Designing an antibody Fv against ribosomal protein uL23

The target was large ribosomal subunit protein uL23.

Target sequence: MHALYIVKKPLVTEKITYGMNEHNQYAFEVDPRASKTEIKKAVEELYNVKVVGVNTQLRKGKHRRLKYGVVTEPLQKRAIVRLAEGSTIELF

Starting Fv, numbered sequentially along each chain: VH: QVQLQESGPGLVKPSETLSLTCTVSGFMSYLFQWHWVRQAPGKGLEWLGVINLDERPRYNTPFTSRLTISVDTSKNQFSLKLSSVTAADTAVYYCARSISRHFDHWGQGTLVTVSS VL: EIVLTQSPDFQSVTPKEKVTITCRASQSVKDNLHWYQQKPDQSPKLLIKHTSKLASGIPSRFSGSGSGTDFTLTINSLEAEDAATYYCQQSHDLLWTFGQGTKLEIK

Predicted structure:
């Protein structure tokens, strides 16, 4: 799976920014089907960094009521990647 | 894959606003940053600024008072406006993309001449 | 602001010779130094990213080296198509800058 299909978006919130400053950790929205190994390789290729750890979370889509039933929006997967000492990613 | 194309007027009068649009004919992902770079005739490359899809621009210091970069994700476009132009702003203007810390794709460039 | 100074400004070279172009930064940019080739009337093209990593599709006769403040672009066996202007670019800080350029011509 190509790196651009695996890593979709950097995530920047107040909590995530704290983790970046304190733990050299970076958060991304990723393809829900991507494995930790695929995410590690994708981030290393995209940003030219060394990844030493990956944690993932699946987040349920919210339910919406429609005239013919209930629809669940797509799953969202987050990855928190930790970089080796000396590696950084400059995010906007 | 991705292609960038600059468009806009090739001639702008002094004191007016130079306005350019870059159309992205590919995947306009939140992973990328979208830049403007210019090159005066016979001179080197000058970085003007950057914007991401969160609409947070960053400008080179000499341009902070005159430059506006904006993005319209619904049209796959980002734009440059440079106010109060002079002949010194005559240049080829490039749009460019980055994902990390280097430019991986460039537009074709468009010459803008500032003249009466 | 980080100033990048290239040397030389201009060089006339014979085909098949080894060519070196230097880029000196006014302060350390670590490995955040990249090289571009620009042929007449064309857009710049990425050659080397992060000091020494060859960009996709770039011939292996191009190489980059250095660290911190002193960087070198090398063309091991110059070909006629390599006549162009070469720029270094740093992205270490928030204000990205280019070197002034080095023009190579074929003798």
């Amino acid at each position: 799976m190509h790196a651009l299909y695996i890593v979709k978006k950097p995530l920047v919130t107040e909590k995530i920014t704290y983790g970046m400053n304190e733990h050299n950790q970076y958060a991304f929205e990723v393809d829900p089907r991507a494995s930790k190994t695929e995410i590690k390789k994708a981030v290393e290729e995209l940003y030219n960094v060394k990844v030493v750890g990956v944690n993932t979370q699946l987040r349920k889509g919210k339910h919406r009521r429609l005239k013919y039933g209930v629809v669940t929006e797509p799953l969202q997967k987050r990855a928190i990647v930790r970089l080796a000492e000396g590696s950084t990613i400059e995010l906007f | 894959q991705v292609q960038l194309q600059e468009s806009g007027p090739g001639l702008v009068k002094p004191s007016e606003t130079l306005s350019l649009t870059c159309t992205v004919s590919g995947f306009m992902s939140y992973l990328f940053q979208w830049h403007w770079v210019r090159q005066a005739p016979g001179k080197g490359l000058e970085w003007l600024g950057v914007i991401n899809l969160d609409e947070r621009p960053r400008y080179n210091t000499p341009f902070t008072s005159r430059l506006t970069i904006s993005v319209d994700t619904s049209k796959n476009q980002f734009s440059l406006k440079l106010s109060s132009v002079t002949a010194a702003d005559t240049a080829v203007y490039y749009c460019a993309r980055s994902i990390s810390r280097h430019f991986d794709h460039w537009g074709q460039g468009t010459l803008v001449t500032v003249s009466s | 602001e980080i100033v990048l100074t290239q040397s030389p400004d201009f060089q006339s070279v014979t085909p098949k010779e080894k060519v070196t172009i230097t880029c000196r930064a006014s302060q350390s940019v670590k490995d955040n130094l990249h090289w571009y080739q620009q042929k007449p009337d064309q857009s710049p093209k990425l050659l080397i990213k992060h000091t020494s990593k060859l960009a996709s599709g770039i011939p292996s006769r191009f190489s980059g080296s250095g660290s911190g403040t002193d960087f070198t672009l090398t063309i091991n066996s110059l070909e006629a198509e390599d006549a162009a202007t070469y720029y270094c670019q740093q992205s270490h800080d928030l204000l990205w800058t280019f070197g002034q350029g080095t023009k190579l011509e074929i003798k």

All structures and binding effects described here were predicted by computer, and none was measured.

The first candidate, heavy R56L, showed essentially unchanged predicted binding. Arginine only grazed target F92, and leucine did the same. The starting design remained the reference, the best design so far and the base for the next mutation.

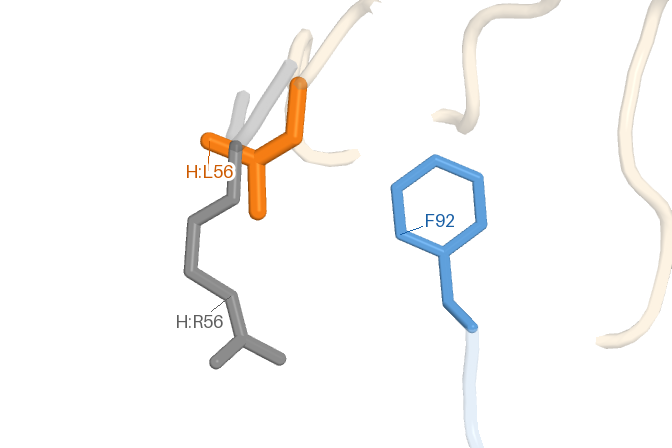
Heavy R56L near target F92, with the old side chain in gray, the new one in orange and the target in blue. Only one of the repeated predictions is pictured each time, with dashes for its possible hydrogen bonds; the description keeps to bonds found in a majority of the models.

Predicted binding under heavy Y30W/Q33F was preserved. Tryptophan lay against target K9 as tyrosine had. Phenylalanine kept the glutamine's contact with target F92 and added L91, but heavy R58 came off F92, so gain and loss may have cancelled. Neither mutation was kept.

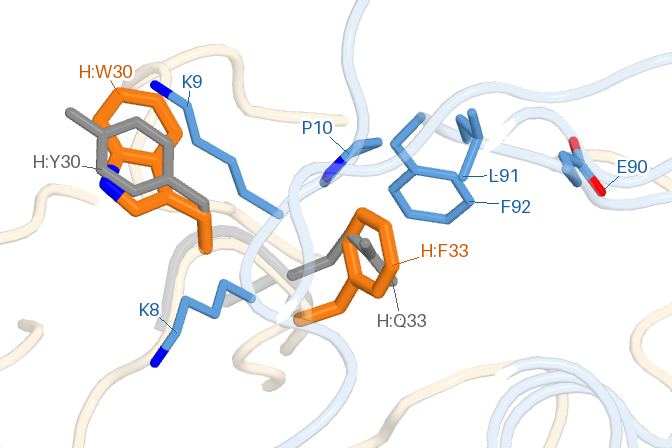
Heavy Y30W/Q33F with target K9, L91, F92 and their neighbors.

Checked in silico, heavy L31Y/I99L looked like a downgrade. In the reference, heavy L31 rested on target V7, K8 and K9, and heavy I99 on target L46. The candidate could not be placed reliably on the target, leaving no new contacts to explain the loss.

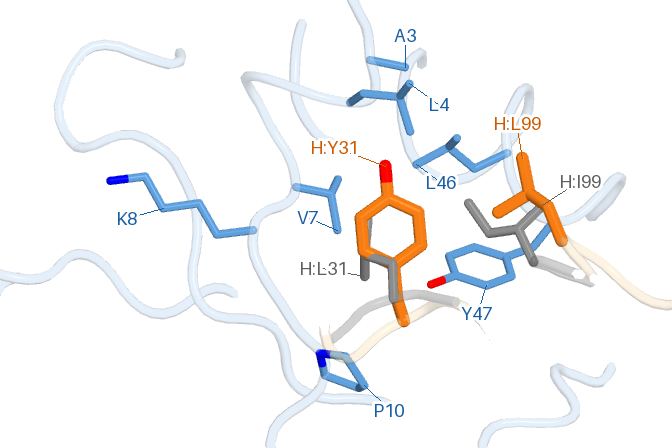
Heavy L31Y/I99L with target residues including V7, K8 and L46.

The complex bearing heavy Q33R was predicted to be about as tight as the reference. Heavy residue 33 traded packing against target F92 for a salt bridge to E90. Heavy R58 also paired with E90 and hydrogen-bonded to the F92 backbone, but it and heavy V50 stopped packing against F92. Exchanging packing for polar contacts apparently brought no net benefit.

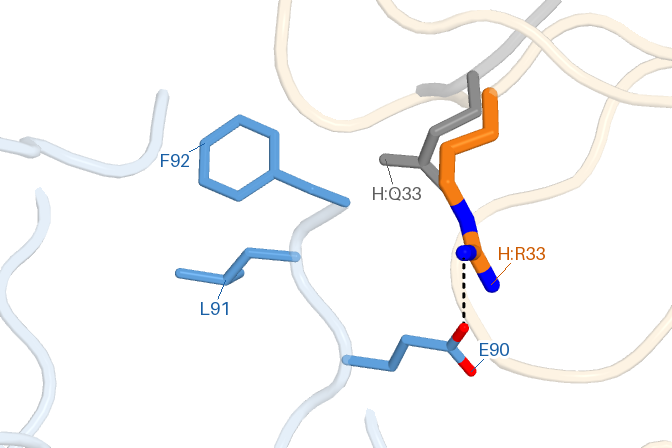
Heavy Q33R beside target E90, L91 and F92.

Under heavy D54F, predicted binding was far better. The aspartate, in CDR-H2, had made no stable contact, whereas phenylalanine settled onto target K9, P10 and V12. Proline, valine and the hydrocarbon stem of lysine offer a nonpolar surface, and covering it with a ring probably drove the gain, even as heavy Q33, V50 and R58 lost their packing against target F92. This candidate became the reference.

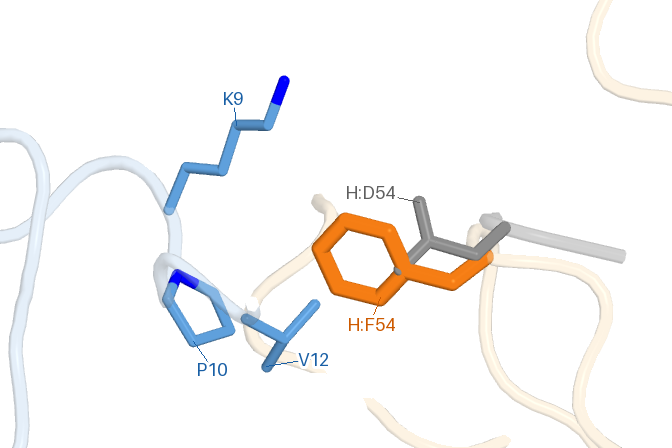
Heavy D54F with target K9, P10 and V12.

With heavy P57T/light S91K in place, the Fv was predicted to outbind the reference. Neither original residue had engaged the target steadily. The lysine formed a salt bridge with target E90, the threonine just brushed target F92, and heavy I99 and S100 gained packing against target Y47. The charge pair is a plausible cause, though neither mutation was tried alone. Both were carried forward.

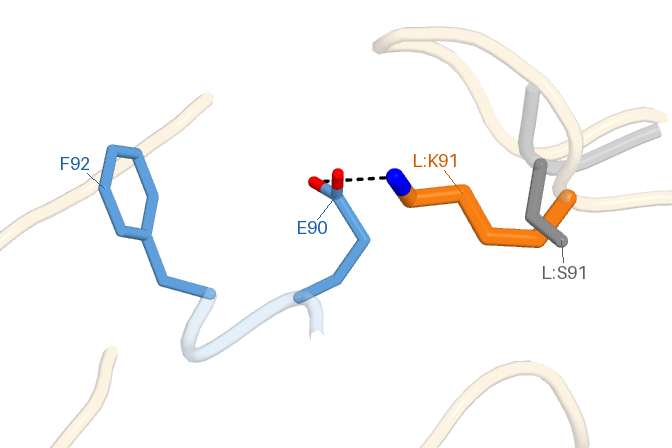
Light S91K with target E90 and F92.

Following heavy Y30L/R56Y, the modelled complex showed severely impaired binding. In the reference, heavy Y30 lay along target K9 and heavy R56 now rested against target F92. The candidate's position on the target was too uncertain for contacts to explain the drop or to single out either mutation. Both were discarded.

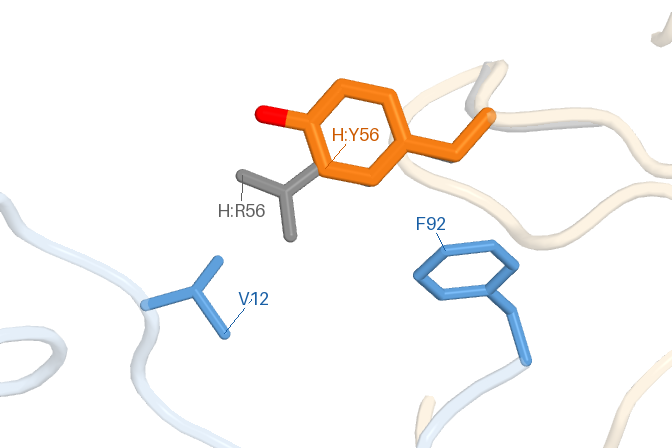
Heavy R56Y, laid onto the earlier design's pose, with target V12 and F92.

Predicted binding under heavy N52S/S100D was much the same. The hydrogen bond from heavy residue 52 moved from the backbone of target L91 to that of F92, and aspartate leaned on target Y47 as serine had. Heavy S52 and V50 gained packing against F92, while heavy R58 lost a hydrogen bond to its backbone and heavy I99 left Y47, seemingly an even trade. The reference stood.

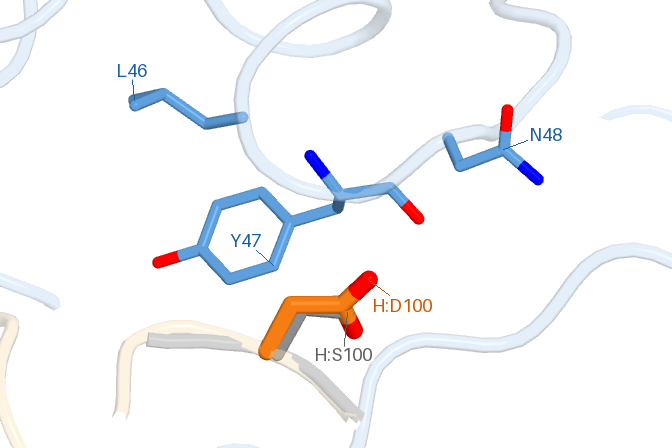
Heavy S100D with target L46, Y47 and N48.

Evaluated by computer, heavy S29A/L31M looked like a step down. Alanine gave up the serine's faint contact with target K8. Methionine kept the leucine's contacts with target V7, K8, K9 and P10 and stretched on to F28 and Y47, while heavy I99 came away from Y47. The longer side chain may have crowded this spot, though the alanine could also be responsible. Touching more of the target was not enough, and neither mutation was kept.

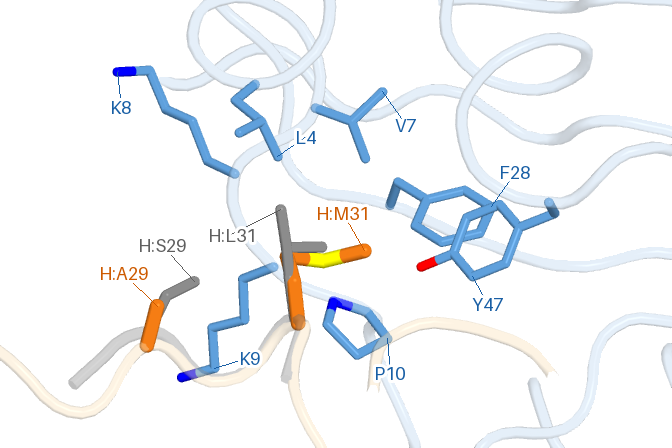
Heavy S29A/L31M with target residues including V7, K8, F28 and Y47.

The complex bearing heavy L31V/F32L was predicted to be tighter than the reference. Both CDR-H1 side chains became smaller while staying nonpolar. Valine held on to target V7 and K9 but let go of K8 and P10, and leucine took over the phenylalanine's place against target L4. Elsewhere, heavy N52 gained packing against target F92 and heavy I99 lost it against target Y47. Slimmer side chains may have let the loop sit more comfortably, although the contacts do not establish this. The pair went into the new reference.

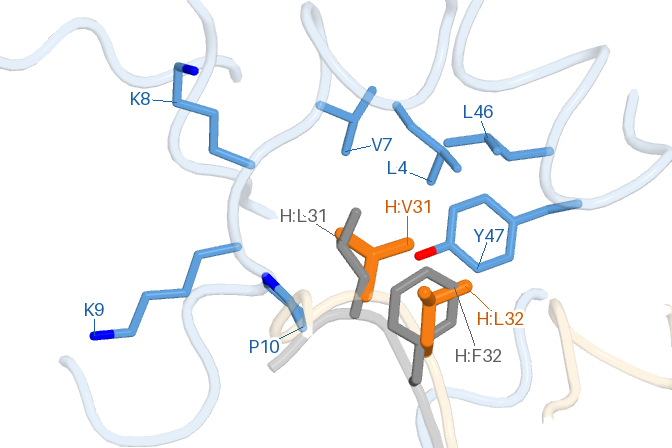
Heavy L31V/F32L with target L4, V7, K9 and nearby residues.

Under heavy R56V/S100Y, computed binding was largely unaffected. Valine sat against target F92 as arginine had. Tyrosine retained the serine's contact with target Y47, extended to I89 and E90, and hydrogen-bonded to the E90 backbone. Why these additions brought no benefit was unclear, and the reference stayed as it was.

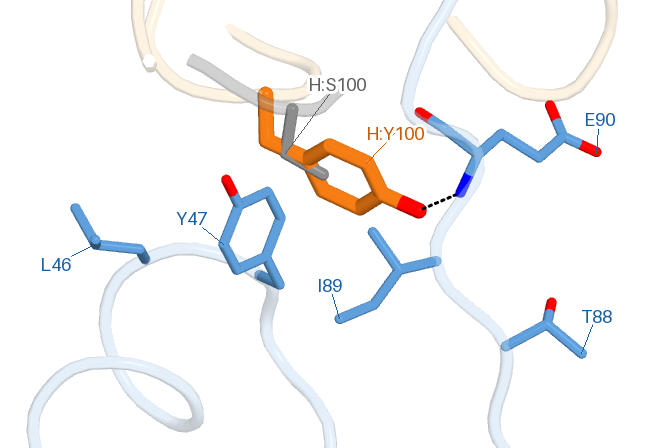
Heavy S100Y with target Y47, I89, E90 and their neighbors.

With heavy Y30D/light D31S in place, the Fv was predicted to underperform the reference. The new aspartate still touched target K9 but formed no salt bridge with it, and heavy F54 lost its packing against that lysine. In the light chain, serine only grazed target N48, where aspartate had made a hydrogen bond. Heavy R58 also lost its bond to the backbone of target F92. One reading is that K9 is better met by a ring along its stem than by a short acid, but the two mutations were not separated. Both were dropped.

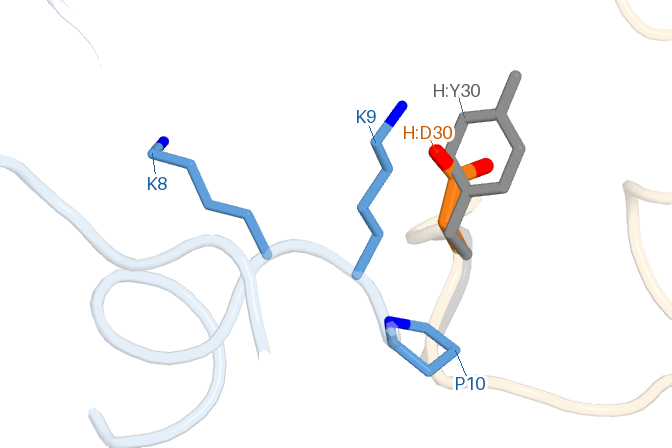
Heavy Y30D with target K8, K9 and P10.

Following heavy R58L, the modelled complex showed about the same binding. Arginine had lain against target F92 and hydrogen-bonded to its backbone, whereas leucine made no lasting contact. Heavy Q33 and light W96 picked up packing against F92, which may have made up for the loss. The reference kept its arginine.

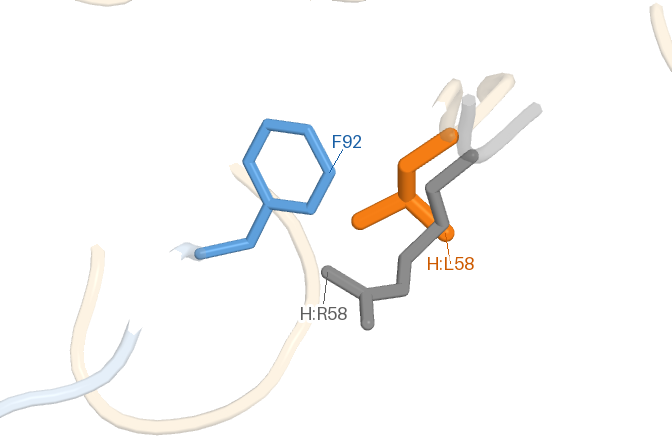
Heavy R58L near target F92.

Predicted binding under light D31G was preserved. Glycine lost the aspartate's hydrogen bond to target N48, and light H50 lost its own bond to the same residue. These bonds apparently contributed little, as often happens where water can serve as an alternative partner. This also hinted that heavy Y30D had been the costlier half of the earlier pair, although glycine is not serine. The mutation was not adopted.

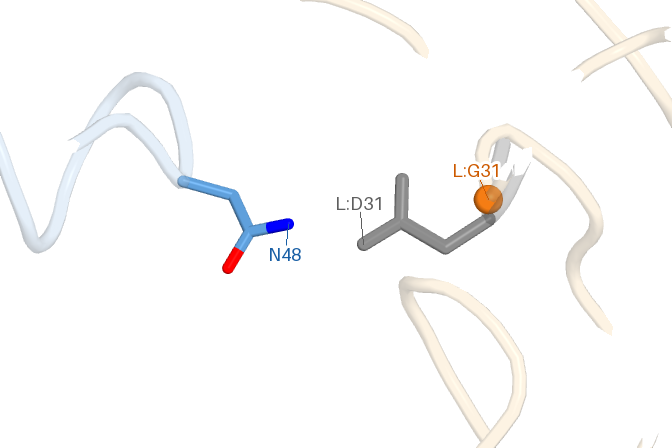
Light D31G near target N48.

Checked in silico, heavy V31N/T57Y looked like a major downgrade. In place of the valine's packing against target V7 and K9, asparagine made hydrogen bonds to target Y47 and to the backbone of V7 and K8. Tyrosine lost the threonine's slight contact with target F92, and heavy N52 and R58 also loosened their hold on that residue. An amide must shed water to enter an interface, and its new bonds may not have repaid that cost. The bulky tyrosine could equally have disturbed CDR-H2. The candidate was set aside.

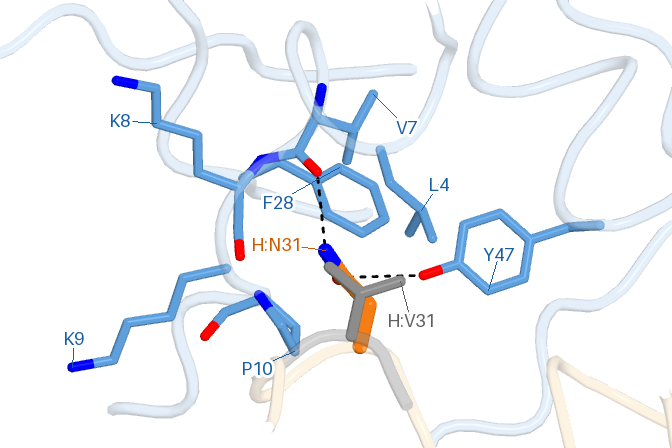
Heavy V31N with target residues including V7, K8, K9 and Y47.

The complex bearing light L94V was predicted to be little different from the reference. Leucine had only skimmed target E90, and the shorter valine made no consistent contact. There was probably little to lose at this fringe of the interface, and the reference was retained.

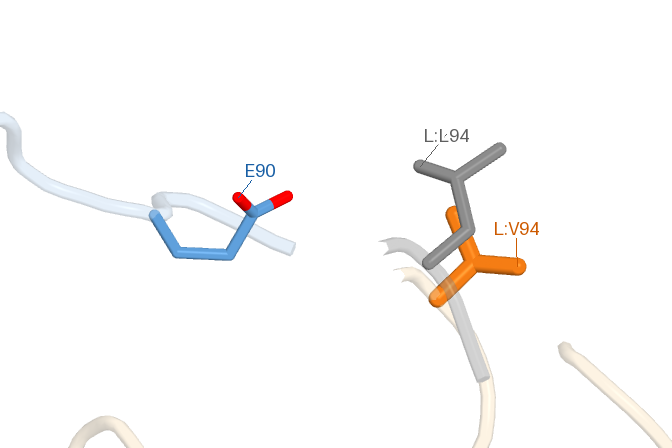
Light L94V near target E90.

Under heavy F54L/R58Y, predicted binding was worse. Where phenylalanine had covered target K9, P10 and V12, leucine scarcely reached K9. Tyrosine kept the arginine's packing against target F92 but not its backbone hydrogen bond, and a salt bridge gained between heavy R101 and target E90 did not rescue the candidate. Since heavy R58 had already been replaced by leucine at no clear cost, losing the ring at heavy 54 was the likelier cause. Neither mutation was kept.

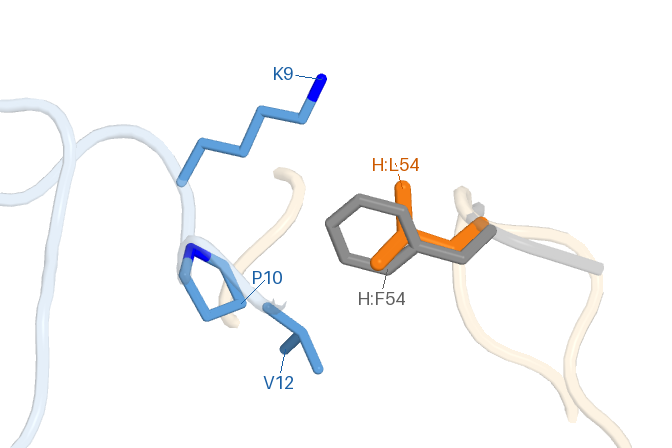
Heavy F54L with target K9, P10 and V12.

With heavy T57W/I99K in place, the Fv was predicted to fall far short of the reference. Lysine kept the isoleucine's contact with target L46 and added a salt bridge to E45. Tryptophan, like threonine, only brushed target F92, and heavy R58 lost its hydrogen bond to the F92 backbone. A charge beside the nonpolar L46 may have been costly, but this was also the second steep drop involving a large aromatic residue at heavy 57. Either could be responsible, and both were discarded.

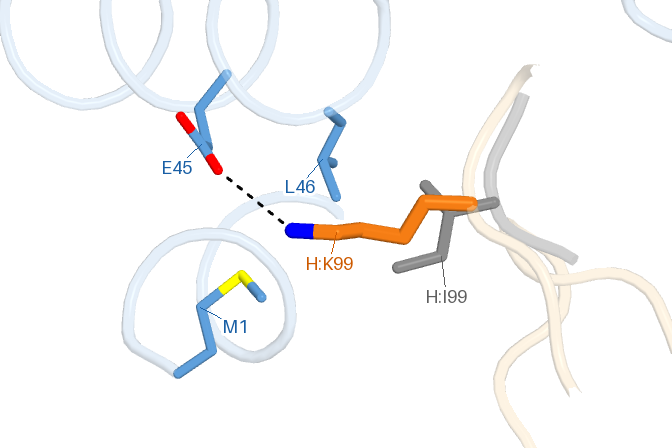
Heavy I99K with target M1, E45 and L46.

The best design overall carried heavy L31V/F32L/D54F/P57T and light S91K. It was predicted to bind far better than the starting Fv, and its interface was modelled with confidence.

Final Fv: VH: QVQLQESGPGLVKPSETLSLTCTVSGFMSYVLQWHWVRQAPGKGLEWLGVINLFERTRYNTPFTSRLTISVDTSKNQFSLKLSSVTAADTAVYYCARSISRHFDHWGQGTLVTVSS VL: EIVLTQSPDFQSVTPKEKVTITCRASQSVKDNLHWYQQKPDQSPKLLIKHTSKLASGIPSRFSGSGSGTDFTLTINSLEAEDAATYYCQQKHDLLWTFGQGTKLEIK

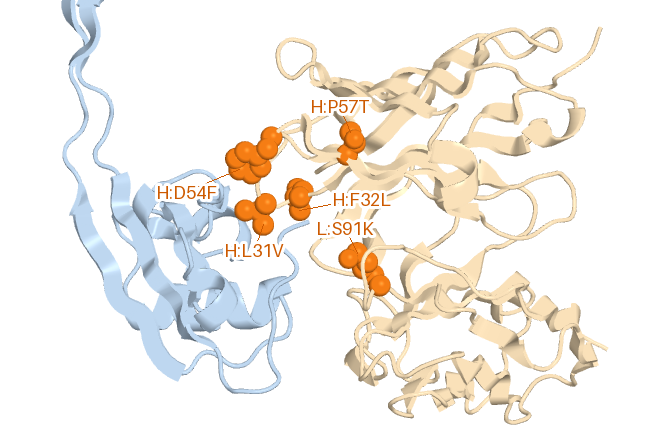
The whole final complex, with the target in pale blue, the Fv in pale orange and the side chains that differ from the start as orange spheres.

The predictions favored, above all, nonpolar cover for the target's stretch from L4 to V12. The clearest evidence was for phenylalanine at heavy 54, lying across target K9, P10 and V12. Beside it, the best design had tyrosine at heavy 30 against target K9, and modest aliphatic side chains at heavy 31 and 32, favored as a pair, against target V7, K9 and L4. Isoleucine at heavy 99 covered target L46. Lysine at light 91 and threonine at heavy 57 were also favored together, although the lysine's salt bridge to target E90 was not among the final model's contacts.

The predictions were more permissive around target F92, Y47 and N48. Heavy 33, 52, 56, 58 and 100 and light 31 each accepted at least one substitution with little change, and extra hydrogen bonds or salt bridges were no guarantee of a gain. They argued against leucine at heavy 54, leucine or aspartate at heavy 30, longer, bulkier or polar residues at heavy 31, large aromatics at heavy 57, and leucine or lysine at heavy 99. Each of those warnings came from a double mutation, so none is as firm as the predicted preference for a ring at heavy 54.